# Side-chain substitutions in a minibinder for a MarR-type protein

A glutamate projects from one helix of the target and, in the starting model, meets a pair of binder arginines. The target is an HTH marR-type domain-containing protein from Secundilactobacillus, and the binder is a helical miniprotein of 71 residues.

Target sequence: MDKDNHSAAALIHQINSRDTAYINKQFRALNLNSEQGRVISYVARHPQCKQRDVAHFLNRQEASVTNLVKGLAKRDLLSREVPEDNERTKLLSLTEEGETMVVKIDAAFDRLQAFVDGTLKDDERTTLEQLLEKVNTVSFDD

Starting binder: SKEEEIEEAVAVAGKKFQYRVMRLYAEFRRKLKRSGGRDAERLKEEFLRQVAEAFEKISRELAEKIEEILQ

The predicted pose of the binder on its target:
């Protein structure tokens, strides 16, 4: 293989790294780190979720997520509720300020998508999506 | 352009409303589950009232933003 630097796998990795850097820069402009932005986005889509669900989403232990969630609550971006019938389960929802924040986060992702869409004709974009879906069916555990 | 700014304001209002309704619905479902299904009609009416209030508030905010852009 005399084109390893231009392989599909190498290009996919390069594009993912570029896109991730762009999104992280947008998070920093909002005074968020990457995990904070991901938590806000997750809770926006899963209102009344458990703190355990956030921990699983981040691939972290629940105890290690408590400080992250407390920090977002202190900034008035999340609300935490402990149901009266389960003192160990914390439920998370966005505040009004958190809703405003997630709209800004969504705008950053929308801009990234627009850049990608703007580089391709419609048929090229559809073909690329189909090919990427095909590649994404590979499981390394099997 | 002013047209682009208005289009952005409309999109923002739509997304804000979507997230607000999702949160209100999740709260409604939890209250309904806690009551064991009792008070279902009252809880439904409260939920629908909250959705209507959110729509009114977000619509007013959008109208103010459009007025601002057009000045």
């Amino acid at each position: 293989m005399d084109k390893d630097n231009h392989s599909a796998a190498a290009l996919i990795h390069q594009i993912n790294s570029r896109d991730t850097a762009y999104i992280n820069k947008q998070f920093r402009a909002l005074n968020l780190n990457s995990e904070q932005g991901r938590v806000i986005s997750y809770v926006a889509r899963h209102p009344q979720c458990k703190q355990r669900d956030v921990a699983h989403f981040l691939n972290r232990q629940e105890a290690s997520v408590t400080n992250l969630v407390k920090g977002l609550a202190k900034r008035d971006l999340l609300s935490r509720e402990v149901p009266e019938d389960n003192e160990r389960t914390k439920l998370l929802s966005l505040t009004e300020e958190g809703e405003t924040m997630v709209v800004k986060i969504d705008a950053a992702f929308d801009r990234l998508q627009a850049f990608v869409d703007g580089t391709l004709k419609d048929d090229e974009r559809t073909t690329l999506e189909q090919l990427l879906e095909k590649v994404n069916t590979v499981s390394f555990d099997d | 352009s002013k047209e682009e700014e208005i289009e952005e304001a409309v999109a923002v209002a739509g997304k804000k409303f979507q997230y607000r309704v999702m949160r209100l619905y999740a709260e409604f479902r939890r209250k309904l589950k806690r009551s064991g299904g009792r008070d279902a009609e009252r809880l439904k009416e409260e939920f629908l009232r909250q959705v209507a209030e959110a729509f009114e508030k977000i619509s007013r905010e959008l109208a103010e933003k459009i007025e601002e852009i057009l000045q």

All structures here are computed, so every effect on binding is a prediction rather than a measurement.

That glutamate is the target's Glu99, and the binder's first helix supplies most of the interface around it. Each design modifies the baseline, the best sequence so far. Substituted residues always belong to the binder, and the partners they touch belong to the target.

## Alanine in place of Gly14

Gly14, in the first helix, has no lasting contact with the target. Alanine here is predicted to be neutral. It generally suits a helix better than glycine, but it finds no partner either, and the baseline stands.

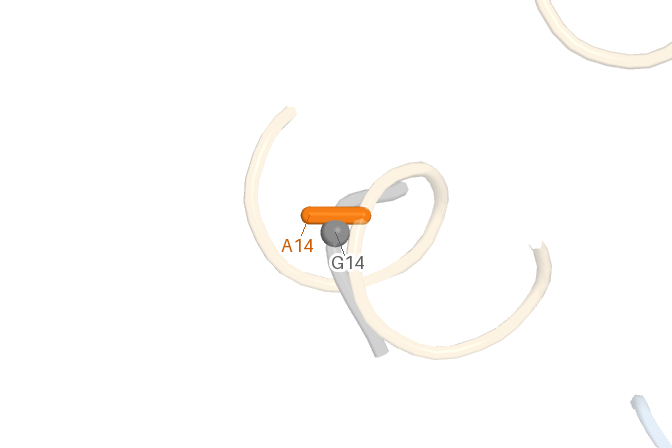
Alanine in place of Gly14, with no target residue near enough to draw; close-ups show old side chains in gray, new ones in orange and target residues in blue. Throughout, dashed lines are the polar contacts of just the one model drawn; a bond that most other predictions lack is treated as absent in the text.

## Lysine in place of Arg34

Arg34, late in the first helix, also lacks a steady partner. Computed binding hardly moves with lysine, which preserves the charge and only brushes Glu84 and Asp85. Arginine stays.

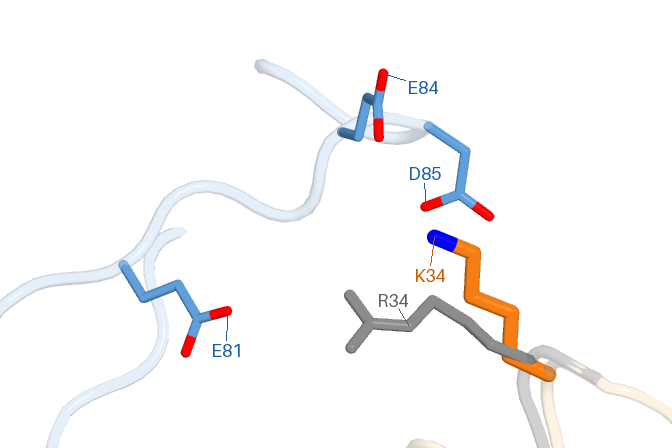
Lysine in place of Arg34, with target Glu81, Glu84 and Asp85.

## Glutamine in place of Tyr19

Tyr19, midway along the first helix, lies against Ala44, Val102, Val103 and Asp106 and hydrogen-bonds to Arg45 and Asp106. Glutamine is predicted to be severely deleterious and is dropped. The binder no longer has a reliable modeled position, probably because a flexible amide cannot cover nonpolar surface as the ring does.

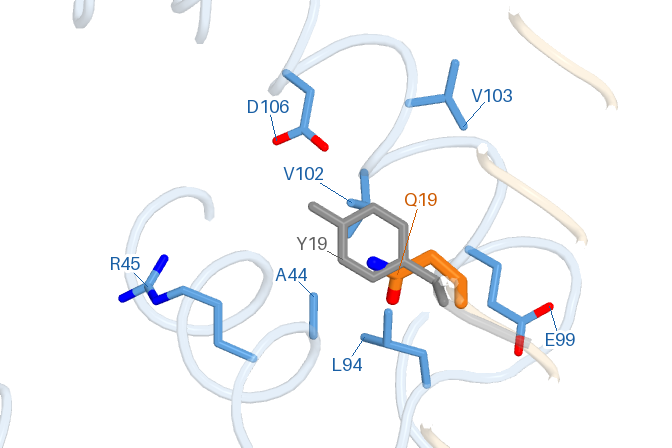
Glutamine in place of Tyr19, with target residues including Ala44, Arg45, Val102, Val103 and Asp106.

## Leucine in place of Glu27

Glu27, in the first helix, grazes Gln48 on a target strand. The substitution is predicted to be harmless. Leucine rests more fully against Gln48, but the extra contact brings no evident gain, so the baseline is unchanged.

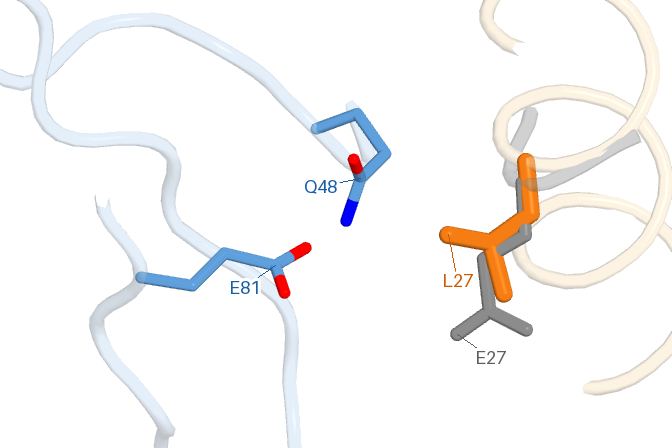
Leucine in place of Glu27, with target Gln48 and Glu81.

## Leucine in place of Lys16

Lys16, about a turn before Tyr19, lightly touches Thr100 and Val103. With leucine, computed binding goes up, and this design becomes the baseline. The new side chain leans on Glu99. Its compact hydrocarbon may cover this part of the target helix better than a mobile, charged lysine.

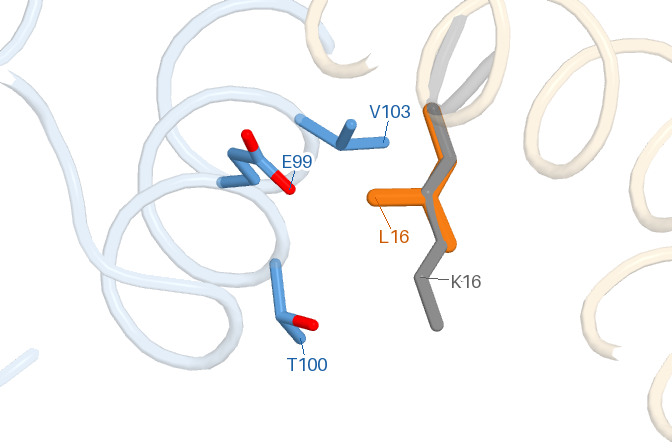
Leucine in place of Lys16, with target Glu99, Thr100 and Val103.

## Threonine in place of Tyr19

Tyr19 still spans the patch from Ala44 to Asp106. Computed binding falls steeply with threonine, and tyrosine is retained. The modeled placement again becomes uncertain. Threonine offers a hydroxyl, but likely lacks the reach and broad surface of tyrosine.

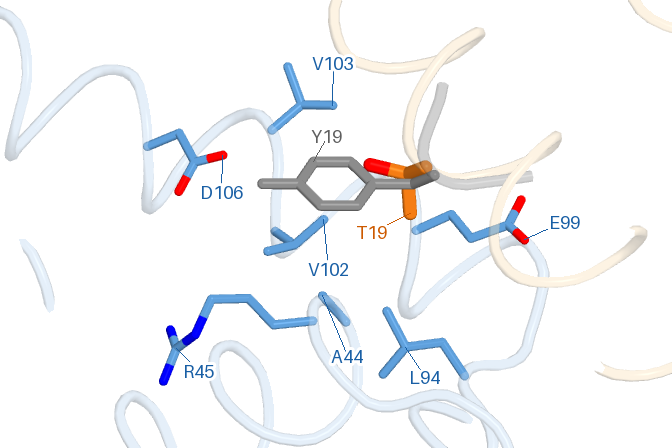
Threonine in place of Tyr19, with target residues including Ala44, Arg45, Val102, Val103 and Asp106.

## Leucine in place of Val12, phenylalanine in place of Leu16

One turn apart, Val12 contacts Val103 and Leu16 contacts Glu99. The pair of substitutions is predicted to be harmful and is set aside. Leu12 still meets Val103, while Phe16 reaches both Glu99 and Val103. Crowding is possible, but the contacts do not explain the loss or single out either substitution.

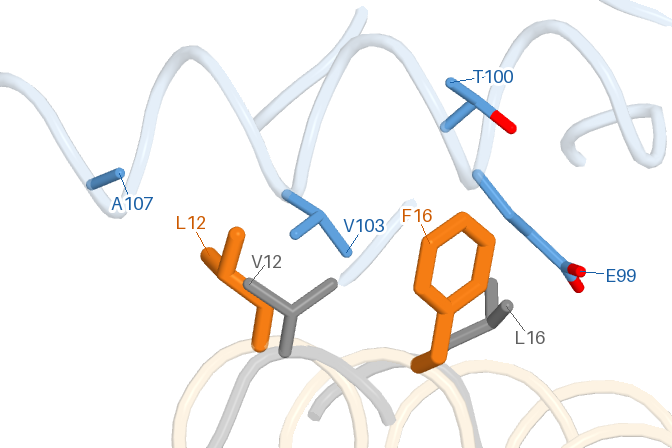
Leucine in place of Val12 and phenylalanine in place of Leu16, with target Glu99, Thr100, Val103 and Ala107.

## Tyrosine in place of Leu16, leucine in place of Arg23

Leu16 sits against Glu99. Arg23, also in the first helix, touches Ser93, hydrogen-bonds to the backbone of Leu94 and forms a salt bridge with Glu99. This design is predicted to be strongly deleterious, and neither substitution is kept. No dependable binding arrangement emerges. Leucine cannot make arginine's polar bonds, a plausible cause, though the bulk of Tyr16 may also contribute.

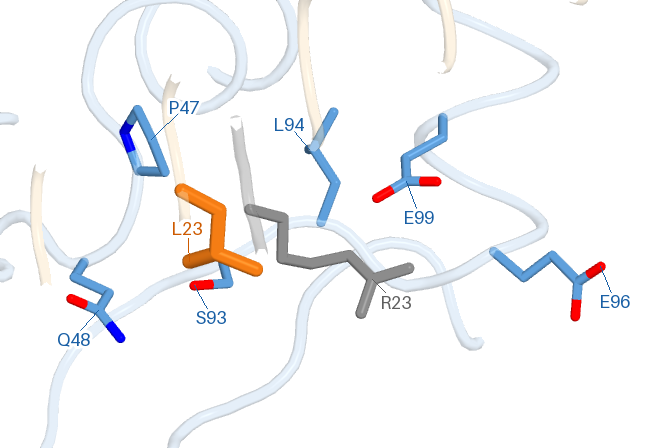
Leucine in place of Arg23, with target residues including Ser93, Leu94 and Glu99.

## Tyrosine in place of Arg34, isoleucine in place of Lys57

In this baseline Arg34 skims Glu84 and Asp85, while Lys57, in the second helix, forms a salt bridge with Glu96. Together the substitutions are predicted to be neutral and are not adopted. Tyr34 settles against Glu84 and Asp85, and Ile57 has no steady partner. Either both changes matter little or a gain offsets a loss.

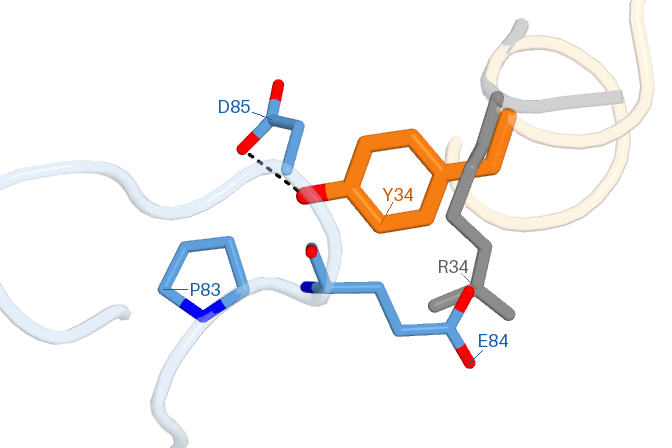
Tyrosine in place of Arg34, with target Pro83, Glu84 and Asp85.

## Glutamine in place of Arg30

Arg30, toward the end of the first helix, hydrogen-bonds to Gln48 and touches Leu91. Glutamine is predicted to be helpful and joins the baseline. It lies against both residues without the hydrogen bond, and the binder's Arg34 gains a salt bridge with Glu81. A shorter, uncharged side chain may fit these neutral strand residues more comfortably.

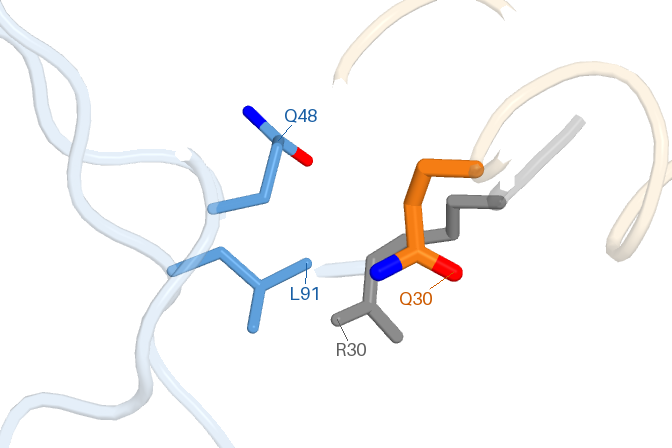
Glutamine in place of Arg30, with target Gln48 and Leu91.

## Lysine in place of Arg20

Arg20, in the middle of the first helix, rests against Glu96 and Glu99 and forms a salt bridge with the latter. Computed binding goes down with lysine, so arginine remains. Lysine preserves the bridge but loses Glu96, and the binder's Glu27 slips off Gln48. Charge alone seems insufficient, and arginine's broad guanidinium group may be better at spanning both glutamates.

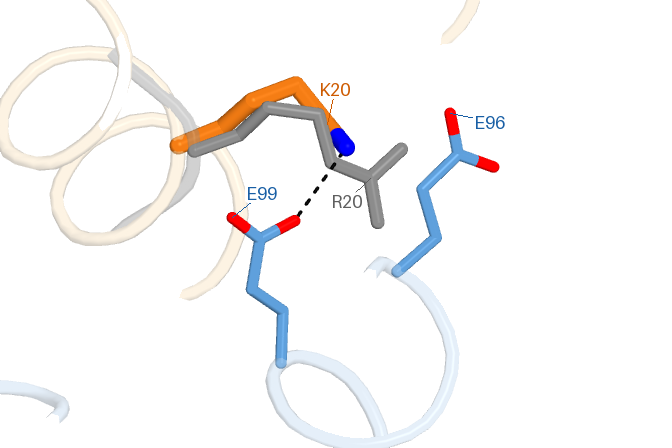
Lysine in place of Arg20, with target Glu96 and Glu99.

## Glycine in place of Asp39

Asp39, in the second helix, makes no persistent target contact. Glycine is predicted to be harmless but is not carried forward. It too has no partner, and the binder's Gln30 loses its contact with Gln48 at no apparent cost.

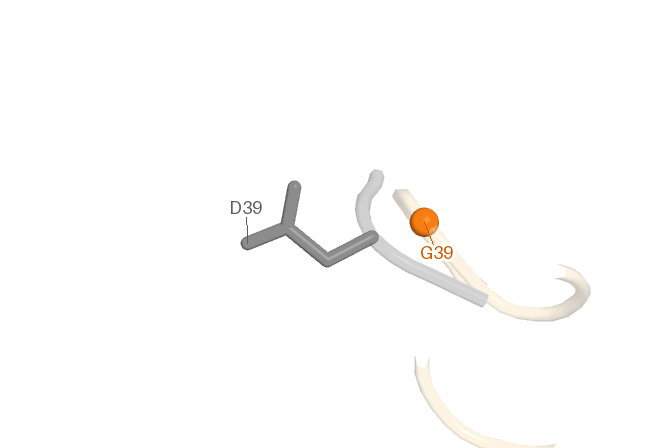
Glycine in place of Asp39, with no target residue near enough to draw.

## Isoleucine in place of Tyr19, leucine in place of Met22

Tyr19 covers its patch and bonds to Arg45 and Asp106, while Met22, a turn later, touches Arg45. The combination is predicted to be deleterious, and the baseline holds. Ile19 meets Glu99 and Val102 but makes neither hydrogen bond, and Leu22 contacts Arg45 and Pro47. Losing tyrosine is the likelier cause, given the earlier designs, although the effects are not separated.

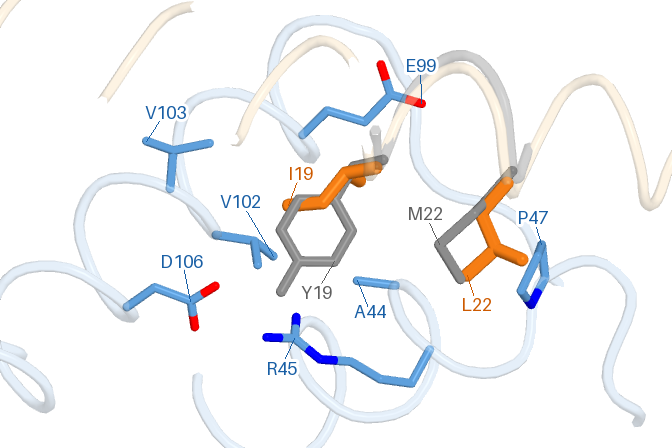
Isoleucine in place of Tyr19 and leucine in place of Met22, with target residues including Arg45, Pro47, Glu99 and Val102.

## Glutamate in place of Arg20

Arg20 faces Glu96 and Glu99, pairing its charge with the latter. With glutamate, computed binding drops sharply, and the design is discarded. The new carboxylate sits close to that of Glu99, so repulsion probably replaces attraction. Elsewhere in the binder, Arg23 loses its bond to the Leu94 backbone and Arg34 its bridge to Glu81. New contacts of Tyr19 with Glu99 and Arg34 with Asp85 do not compensate.

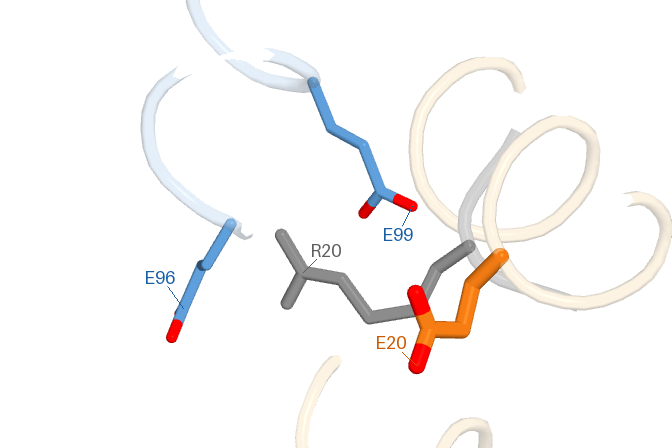
Glutamate in place of Arg20, with target Glu96 and Glu99.

## Alanine in place of Val12, glutamine in place of Arg29

Both positions lie in the first helix, where Val12 contacts Val103 and Arg29 has no steady partner. The pair is predicted to be beneficial, and both enter the baseline. Ala12 only grazes Val103, and Gln29 stays clear of the target. These contacts do not account for the gain. Alanine's preference for helices could help, but neither substitution is tested alone.

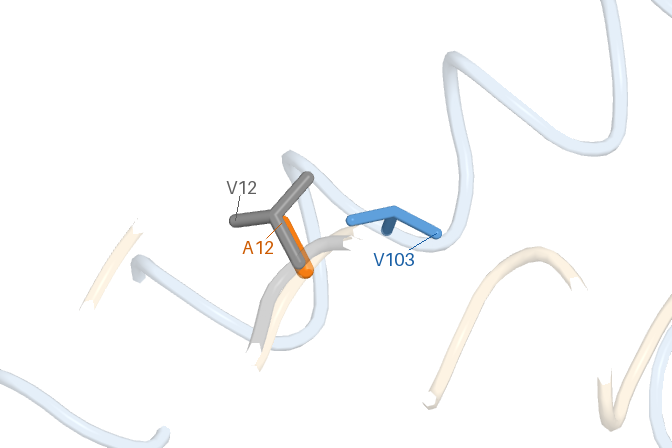
Alanine in place of Val12, with target Val103.

## Histidine in place of Arg20

Arg20 now forms salt bridges with both Glu96 and Glu99. Histidine is predicted to be harmful and is not retained. It touches both glutamates and hydrogen-bonds to Glu99, but the bridges vanish and the binder's Glu27 leaves Gln48. Shorter and mostly uncharged, histidine is presumably a poorer match for this acidic pair.

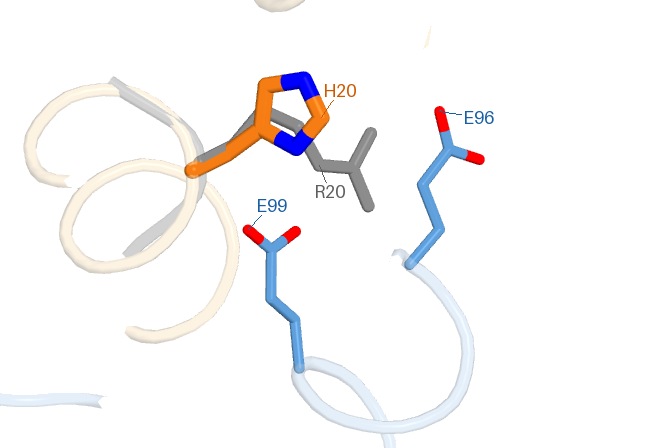
Histidine in place of Arg20, with target Glu96 and Glu99.

## Alanine in place of Leu16, glycine in place of Glu27

Leu16 now lies against Glu99 and Val103, and Glu27 against Gln48. Computed binding goes down, leaving the baseline as it is. Ala16 makes only faint contact with Val103, as Gly27 does with Gln48. Lost surface at either position, or a helix loosened by glycine, could be responsible.

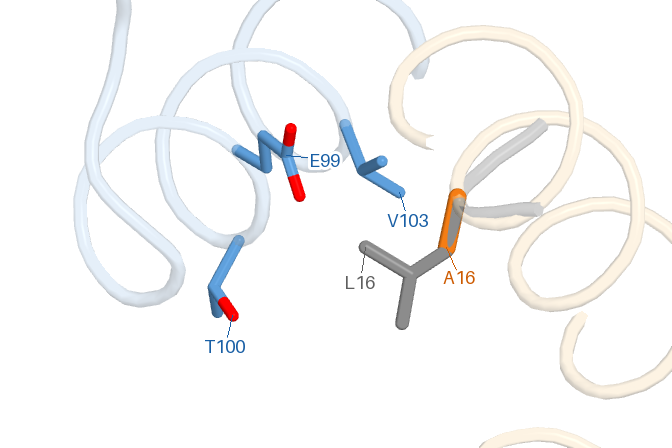
Alanine in place of Leu16, with target Glu99, Thr100 and Val103.

## The resulting binder

The best design carries alanine in place of Val12, leucine in place of Lys16, and glutamine in place of both Arg29 and Arg30. Its predicted binding is far better than that of the start, and its interface is modeled with confidence.

Final binder: SKEEEIEEAVAAAGKLFQYRVMRLYAEFQQKLKRSGGRDAERLKEEFLRQVAEAFEKISRELAEKIEEILQ

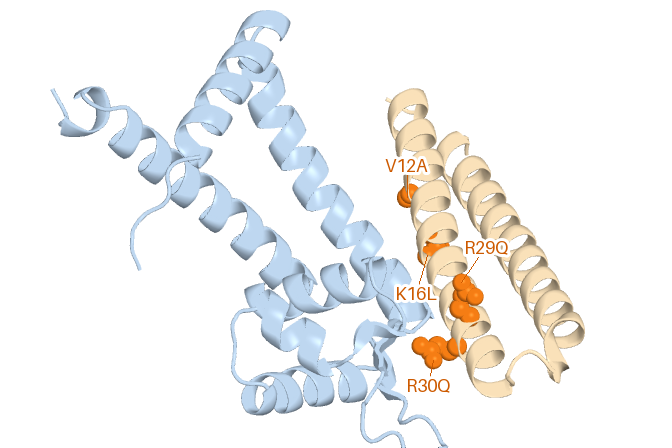
The final complex, with the target in pale blue, the binder in pale orange and side chains that differ from the start as orange spheres.

## What this target wants

The predictions favor tyrosine at binder position 19, covering the target's Ala44, Val102 and Val103 while hydrogen-bonding to Arg45 and Asp106. They favor arginine at 20, facing Glu96 and Glu99. Arginine at 23, bonded to Glu99 and the Leu94 backbone, also looks worth keeping, though it is changed only alongside another residue.

Around this core, the models prefer leucine at 16, against Glu99 and Val103, and glutamine at 30, against Gln48 and Leu91. Alanine at 12 and glutamine at 29 are supported only as a pair. Binder positions 14, 27, 34 and 39 appear more tolerant, while Lys15 and Ala26 contact the target but remain untested.

The predictions argue most strongly against small or flexible polar replacements for Tyr19 and against negative charge at 20, where even lysine and histidine fall short. Less certainly, they discourage both aromatic bulk and alanine at 16.